# Reading a nanobody's interface with a VapC family toxin

The target, a type II toxin-antitoxin VapC family toxin from Methanobrevibacter: MIFLDSTYLIGLMIDNDDYHEQAHQLRPIIDKERKLINNTVLVEVLNSLKKNNHKIGLDEIVDTLLNLDKVVFLTSEDYNESLKLFKYYNLSVNYSDCTIVKTMMDNNVSVVVSFDSDFDKIKGIRRIYL

The starting binder, a nanobody of 123 residues: EVQLVESGGGLVQPGGSLRLSCAASGFTFSDYFMSWVRQAPGKGLEWIGVISTDGFTFYNPSLKSLVTISRDNSKNTLYLQMNSLRAEDTATYYCARAKEGGIGFNNETLDIWGQGTTVTVSS

Predicted starting complex, target first:
């Protein structure tokens, strides 16, 4: 199972995204894997639709995201644990990314598909990009 | 030589408690994240949890209510306290060192393993 970061999903969905071509090159490989996201990713993907003025396909996008192999909705405890990670990295990794790492740890997932190089600061996580 | 040696395993009744120890030698124990992992008979490895260099813990959510990980850096020793043990907790329990700079929540991030200690939960 692999974690899908919002940068990958946005790259797939938004034609003029900087990572559009790279995301589509990865898709045949990633489609073969079981896929994990959390509500951090869900929020970021949906917010990206506002910026790009997409009118059609919202229900399809939401259905696609919620039908991934696993979707985690974080609890208050998960946010508290993510704060421990944030402090450990001396605020050098975004708190949202710390919530992603927490979800990955809880599900024994070491691979993230992401164009965000900040994940490279986290030992024990392997980032897939092109 | 870098070495991890677990102890404290044995037979325990259902509902009982047990404390496992892991003695570390040959490296600077206080510089490393340390993990507990278990393997039930005929099953794969199951990560239990990890403790940071300064004592923060992260647990497998399915085991969180049953276990407590602690460390004593002055004694180079890692501990696993287990409570309310069930038959399904019968396993070989391993301590493992996280790779330098790693978190140690999976097999890919663990570089040194102990021999394991066997816990049997049976009436």
């Amino acid at each position: 199972m692999i974690f899908l970061d919002s940068t990958y999903l946005i790259g797939l969905m938004i034609d003029n995204d900087d990572y559009h071509e790279q995301a589509h090159q990865l898709r045949p490989i990633i489609d073969k894997e079981r896929k994990l996201i959390n509500n951090t990713v869900l929020v970021e993907v949906l917010n990206s639709l506002k910026k790009n003025n997409h009118k059609i396909g919202l229900d399809e996008i939401v259905d696609t995201l919620l039908n991934l192999d696993k979707v985690v909705f974080l609890t208050s405890e998960d946010y508290n644990e993510s704060l421990k990670l944030f402090k450990y990295y001396n605020l050098s990794v975004n708190y949202s990314d710390c919530t992603i790492v927490k979800t990955m740890m809880d599900n024994n997932v070491s691979v993230v598909v992401s164009f965000d190089s900040d994940f490279d600061k986290i030992k024990g996580i392997r980032r897939i990009y092109l | 030589e870098v070495q991890l040696v677990e102890s404290g395993g044995g037979l325990v009744q259902p509902g009982g408690s047990l404390r496992l120890s892991c003695a570390a030698s040959g490296f600077t124990f206080s510089d490393y994240f340390m993990s507990w992992v278990r393997q039930a008979p005929g099953k794969g490895l199951e990560w239990i949890g990890v403790i940071s260099t300064d004592g923060f813990t992260f647990y497998n959510p399915s085991l969180k209510s049953l276990v407590t990980i602690s460390r004593d850096n002055s004694k180079n020793t890692l501990y696993l306290q287990m409570n309310s043990l069930r038959a399904e907790d019968t396993a070989t329990y391993y301590c493992a060192r996280a790779k330098e700079g790693g978190i140690g929540f999976n097999n890919e991030t663990l570089d040194i393993w102990g021999q394991g200690t066997t816990v049997t939960v049976s009436s």

The site spans target helices and neighboring loops. The binder's Trp47, Phe58, Ile103 and Phe105 gather around target Met105, while its Phe33 rests on target Tyr88 and its Lys64 forms a salt bridge with target Glu77. Numbering is sequential along each chain, rather than by an antibody scheme.

All structures and binding effects here are computed, and none is measured. Each candidate edits the running best, initially the starting binder.

## CDR2 and CDR3 across the helices and loops

The first candidate combines Thr57Ser in CDR2 with Gly101Ile in CDR3. Thr57 only grazes target Glu81 and Lys84, and Gly101 grazes target Lys123. The binder with these edits is predicted to bind less avidly than the running best. It cannot be placed reliably on the target, and such faint original contacts do not explain why.

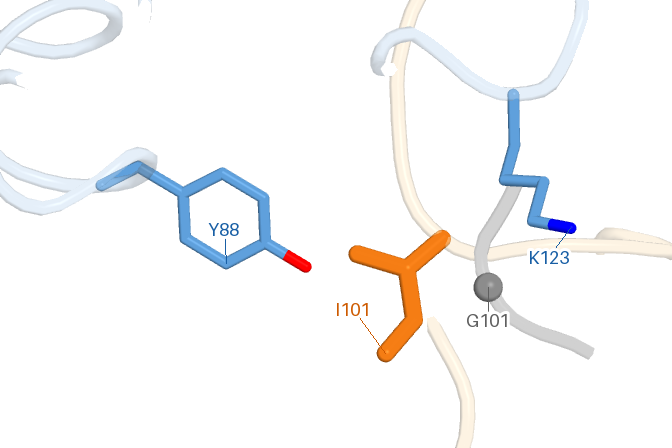
Gly101Ile is overlaid on the earlier pose near target Tyr88 and Lys123, with the old residue gray, the new one orange and the target's residues blue. Throughout, dashed lines are the polar contacts of just the one model drawn; the text counts only contacts that most of the models share.

Next come Phe58Lys and Asn106Gly. Phe58 lies against target Leu85 and Met105, while Asn106 brushes target Asn108, Ser110 and Gly124. In summary, the prediction is a setback. No dependable binding geometry emerges. A charged lysine plausibly suits the nonpolar patch poorly, though glycine may also loosen CDR3.

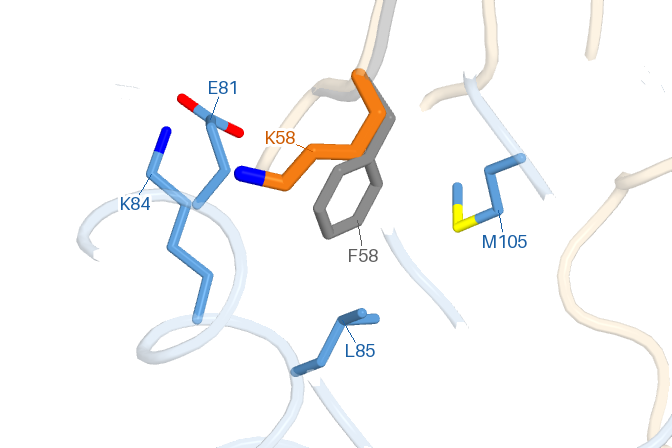
Phe58Lys is overlaid on the earlier pose beside target Glu81, Lys84, Leu85 and Met105.

Gly101Tyr and Thr109Gly both alter CDR3, where Gly101 skims target Lys123 and Thr109 rests on target Gly124. This mutant is expected to bind less avidly than the running best. Its placement is uncertain, so the effect of adding a ring cannot be separated from that of removing threonine's side chain.

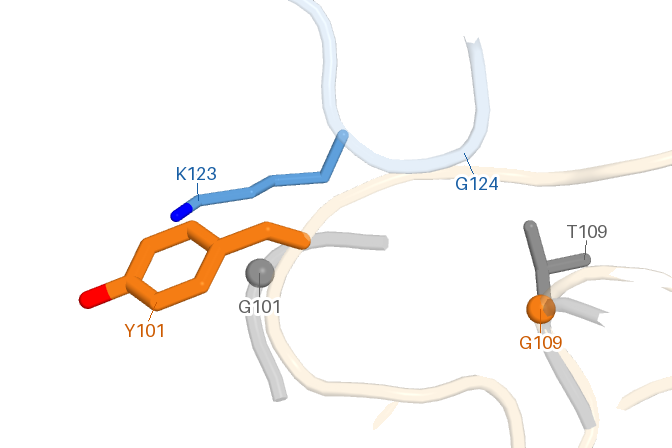
Gly101Tyr and Thr109Gly are overlaid on the earlier pose near target Lys123 and Gly124.

Val50Tyr alone enlarges a CDR2 residue that has no consistent target contact. The computed call is worse, and the complex has no trustworthy arrangement. One possibility is that the larger ring crowds neighboring residues that form the interface.

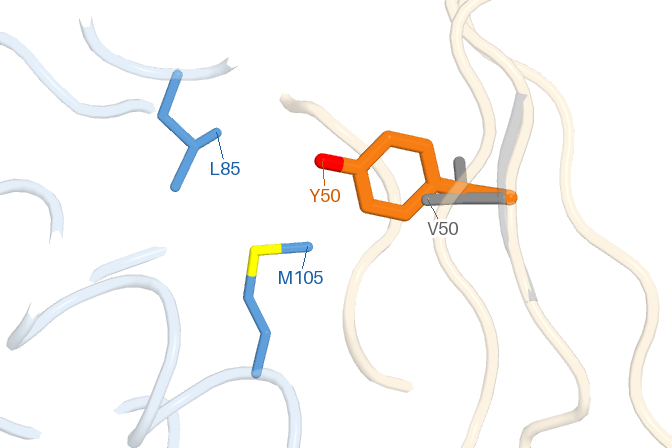
Val50Tyr is overlaid on the earlier pose near target Leu85 and Met105.

Phe58Tyr adds a hydroxyl to the ring touching target Leu85 and Met105, and Gly101Lys replaces the glycine beside target Lys123. For this pair, predicted binding is weakened relative to the running best. The new contacts are uncertain. Burying a hydroxyl could be costly, as could bringing positive charges together.

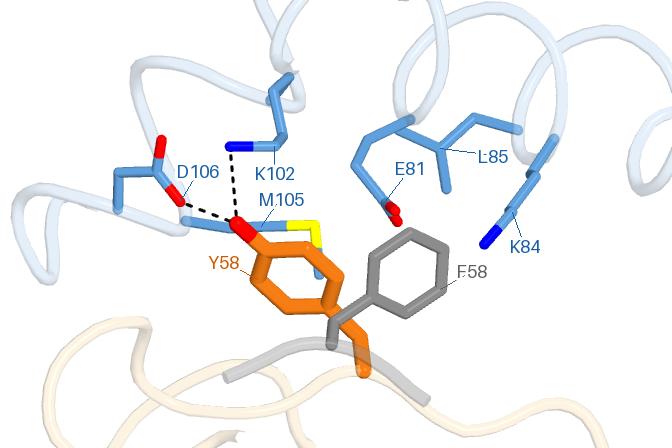
Phe58Tyr is shown with target residues including Leu85, Lys102 and Met105.

Tyr59Trp and Asn106Pro change lightly engaged residues: Tyr59 brushes target Asp106, and binder Asn106 brushes target Asn108, Ser110 and Gly124. The binder with both edits is expected to bind less avidly than the running best. Its position on the target is unresolved. Tryptophan's bulk or proline's restricted backbone might be responsible.

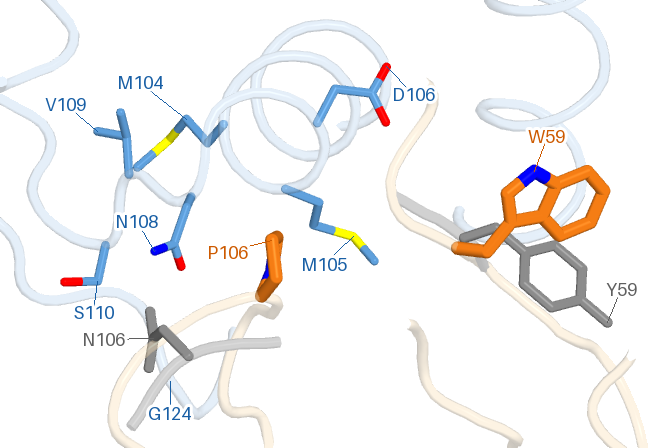
Asn106Pro and Tyr59Trp are overlaid on the earlier pose near target Asp106, Asn108, Ser110 and Gly124.

Ile103Asp replaces a side chain resting on target Met105, and Asn106Lys replaces the asparagine skirting target Asn108, Ser110 and Gly124. The predicted result is a setback, with no reliable model of the contacts. Aspartate is costly to strip of water and would be a poor partner for methionine, but the lysine may contribute too. The starting binder remains the running best.

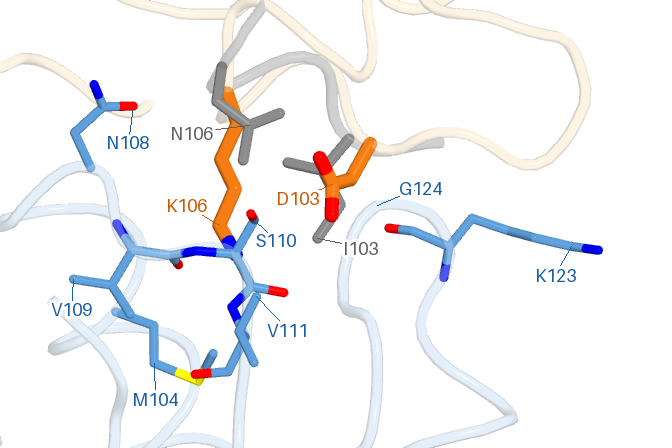
Ile103Asp and Asn106Lys are overlaid on the earlier pose near target Met104, Ser110, Lys123 and Gly124.

Lys99Leu and Thr109Gly act on opposite sides of CDR3. Lys99 has no lasting target contact, and Thr109 sits against target Gly124. This mutant is predicted to bind far more avidly than the running best, and both edits carry forward.

Leu99 now lies against target Lys123, while Gly109 keeps only a glancing contact with target Gly124. Lysine has a hydrocarbon stem beneath its charged tip, so leucine may offer it a nonpolar partner while removing charge repulsion. Glycine may help the loop settle, and neither edit can claim the gain alone.

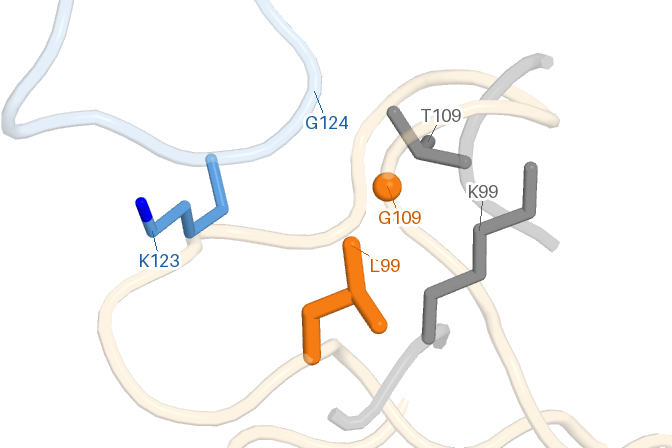
Thr109Gly and Lys99Leu are shown with target Lys123 and Gly124.

## The aromatic rings around target Met105

Asp31Ser in CDR1 is paired with Phe58Tyr. Asp31 makes no regular target contact, while Phe58 now touches target Glu81, Leu85, Lys102 and Met105. The predicted call is worse. Ser31 is likewise unengaged, and Tyr58 keeps target Leu85 and Met105 but loses close contact with Glu81 and Lys102. This suggests that the hydroxyl disturbs the ring's fit, although an indirect effect of Ser31 remains possible.

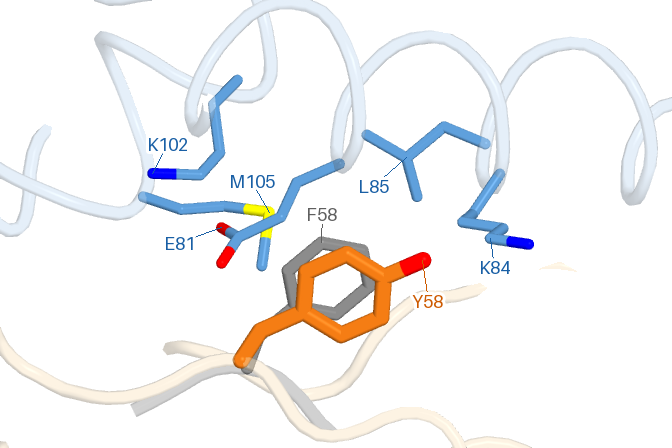
Phe58Tyr is shown with target Glu81, Lys84, Leu85, Lys102 and Met105.

Phe105Arg and Asn106Trp alter adjacent CDR3 residues. Phe105 nestles among target Met104, Met105, Val109 and Ile125, and Asn106 now hydrogen-bonds to the backbone of target Gly124. Computed binding is greatly weakened relative to the running best, and no convincing complex forms in the model. Arginine probably mismatches this hydrophobic pocket, while tryptophan is unlikely to reproduce the small amide's bonding geometry.

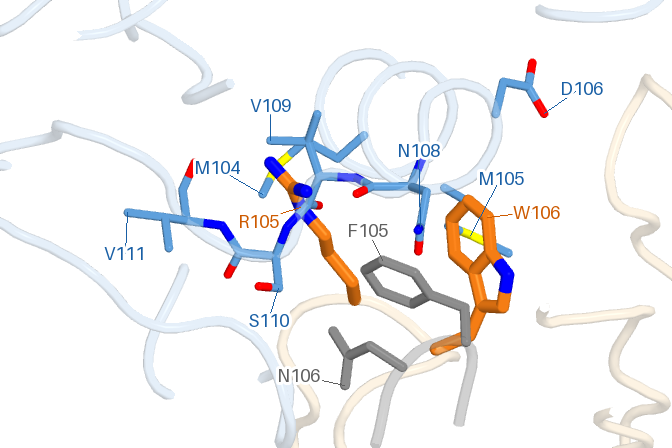
Phe105Arg and Asn106Trp are overlaid on the earlier pose near target Met104, Met105, Val109 and Ser110.

Gly101Ser comes with Phe105Val. The backbone of Gly101 hydrogen-bonds to target Tyr89, and Phe105 occupies the pocket just described. The binder with these edits is predicted to bind far less avidly than the running best. Its contacts cannot be assigned with confidence. Valine is hydrophobic but may be too short to fill the ring's space, and serine's share of the loss is unknown.

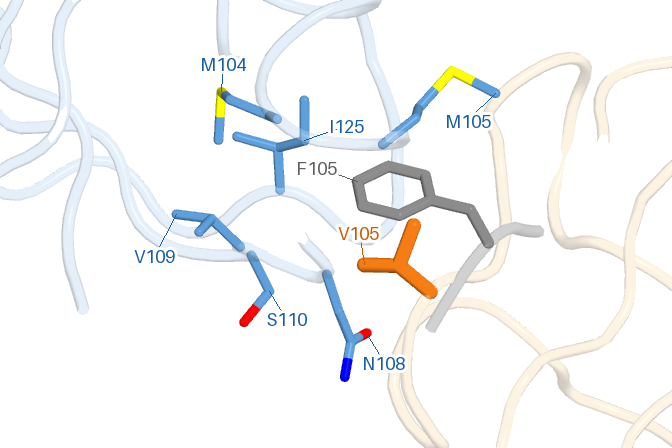
Phe105Val is overlaid on the earlier pose near target Met104, Met105, Val109 and Ile125.

## The flanks at target Lys84 and Gly124

Ser52Leu and Glu108Leu put leucines into CDR2 and CDR3. Ser52 has no persistent target partner, and Glu108 only skims target Ser110 and Gly124. In summary, the prediction is an improvement, and both edits join the running best.

Leu52 meets target Lys84, and Leu108 covers target Gly124. Binder Asp54 also gains a salt bridge to target Lys84, while binder Phe56 and Phe58 gain contacts with target Glu81 and Lys84, respectively. The leucines plausibly suit a lysine stem and the accessible backbone of a glycine, though their contributions are not separated.

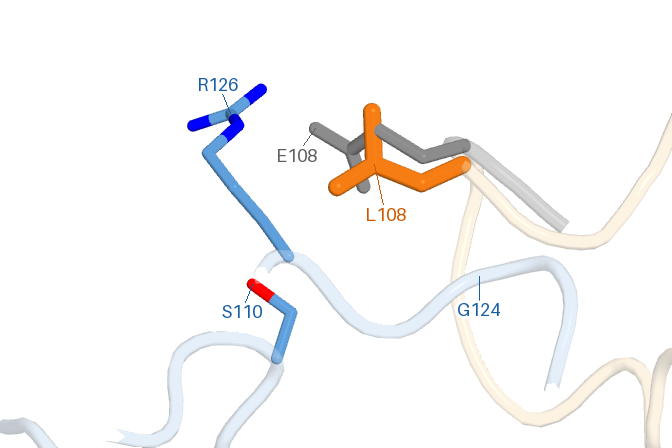
Glu108Leu is shown with target Ser110, Gly124 and Arg126.

Phe58Ser and Asn106Ile follow. Phe58 spans target Glu81, Lys84, Leu85, Lys102 and Met105, while Asn106 hydrogen-bonds to the backbone of target Gly124. This mutant is expected to bind far less avidly than the running best, and its orientation is undetermined. Serine cannot cover the ring's surface and isoleucine's side chain cannot hydrogen-bond, so either edit could account for the loss.

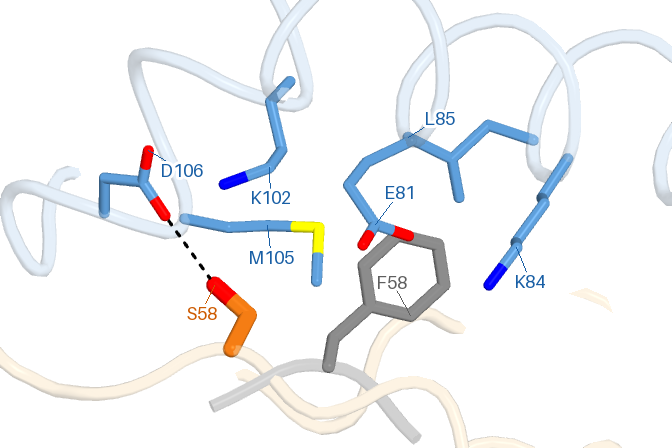
Phe58Ser is shown with target Glu81, Lys84, Leu85, Lys102, Met105 and Asp106.

## Target Tyr88 and the loop around Lys123

Phe33Ala removes the CDR1 ring that rests on target Tyr88. The computed call is better, and the edit carries forward.

Ala33 hardly reaches target Tyr88, but binder Ile103 gains contacts with both that tyrosine and target Ile122. Binder Leu52 leaves target Lys84 and now lies against Tyr88 too, while the salt bridge from binder Asp54 is lost. Because the edit comes alone, the gain belongs to it. The ring may have been keeping CDR3 from seating closely, which would mean that a residue can touch the target and still obstruct a better fit.

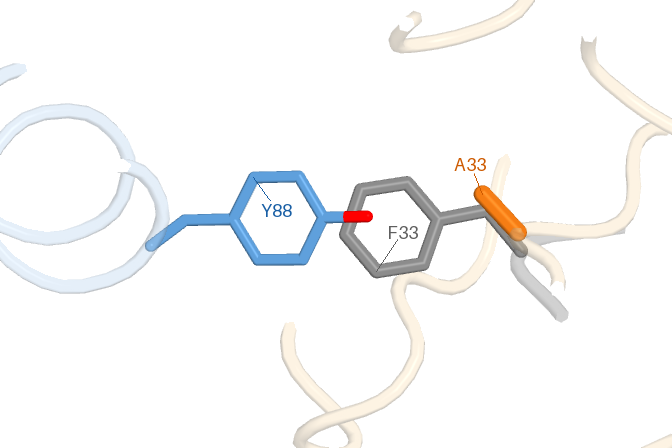
Phe33Ala is shown with target Tyr88.

Leu108Phe enlarges the side chain covering target Gly124. Predicted binding is essentially unchanged relative to the running best, which keeps its leucine. Phe108 instead meets target Ser110 and Arg126, while binder Phe105 loses its contact with target Val109. The gains and losses may roughly cancel.

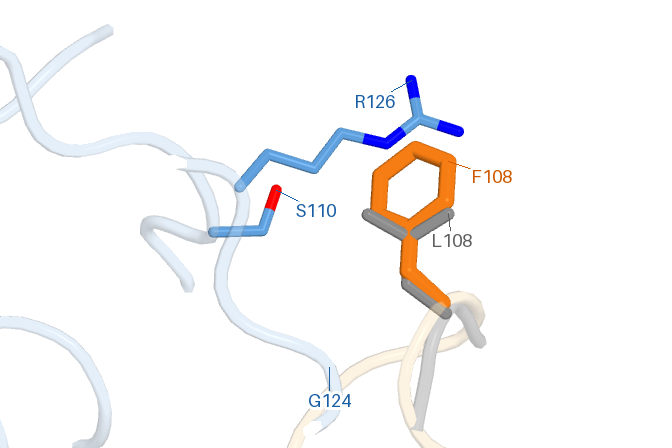
Leu108Phe is shown with target Ser110, Gly124 and Arg126.

Leu52Pro and Gly102Leu change residues near target Tyr88. Leu52 rests on that ring, and Gly102 lightly touches it along with target Tyr89 and Lys123. The binder with these edits is expected to bind far less avidly than the running best. No credible placement emerges. Proline may distort CDR2, or leucine may not fit where glycine lets CDR3 approach the target.

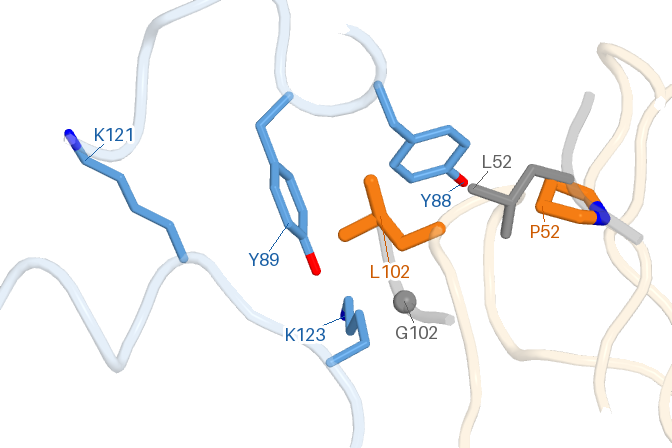
Gly102Leu and Leu52Pro are shown with target Tyr88, Tyr89, Lys121 and Lys123.

Phe56Asn accompanies Gly101Tyr. Phe56 lies along target Lys84 and Lys87, while the Gly101 backbone hydrogen-bonds to target Tyr89 and to the backbone of target Lys123. The predicted result is a setback.

Asn56 keeps target Lys84 but loses Lys87, whereas Tyr101 preserves the backbone bonds. Those bonds therefore do not require glycine. Reduced coverage of the lysine stems is the more visible explanation, though tyrosine may carry a cost of its own.

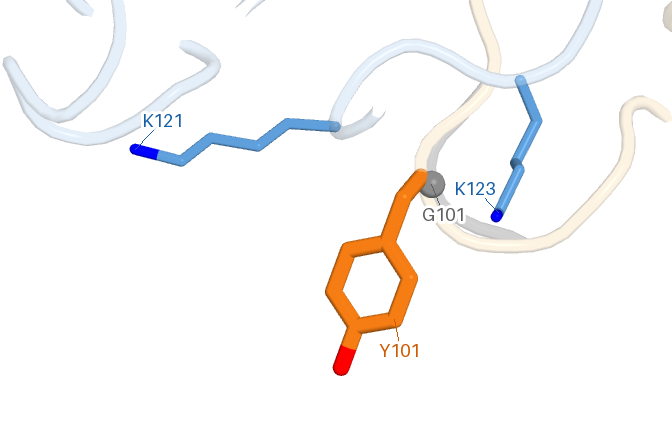
Gly101Tyr is shown with target Lys121 and Lys123.

## The whole interface

The best design overall: EVQLVESGGGLVQPGGSLRLSCAASGFTFSDYAMSWVRQAPGKGLEWIGVILTDGFTFYNPSLKSLVTISRDNSKNTLYLQMNSLRAEDTATYYCARALEGGIGFNNLGLDIWGQGTTVTVSS

It carries Phe33Ala, Ser52Leu, Lys99Leu, Glu108Leu and Thr109Gly. It is predicted to bind far better than the starting binder, and its interface is modelled with confidence.

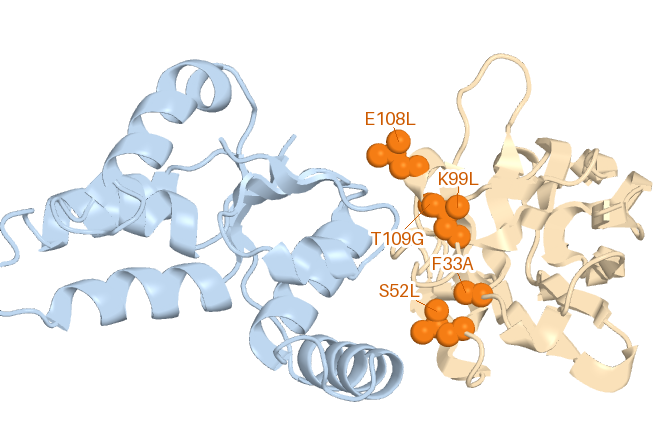
The final complex shows the target in pale blue and the binder in pale orange, with side chains that differ from the start as orange spheres.

The predictions favor a hydrophobic center around target Met105, built from binder Trp47, Phe58, Ile103 and Phe105. Around it, they favor nonpolar side chains: binder Phe56 along target Lys84 and Lys87, and leucines at binder positions 52, 99 and 108 against target Tyr88, Lys123 and Gly124. Phenylalanine serves about equally well at 108, and a small alanine is preferred to phenylalanine at 33.

The favored design also keeps specific polar contacts. Binder Lys64 pairs with target Glu77, the amide of binder Asn106 meets the backbone of target Gly124, and the binder's backbone at 101 bonds to target Tyr89 and Lys123.

In the binder, the predictions argue against tyrosine at 50, against charged, more polar or smaller replacements at 56, 58, 103 and 105, and against replacing Asn106. They also give no support for proline at 52 or for side chains on Gly101 and Gly102. Apart from position 50, these cautions come from paired edits, so they are less certain for any one residue.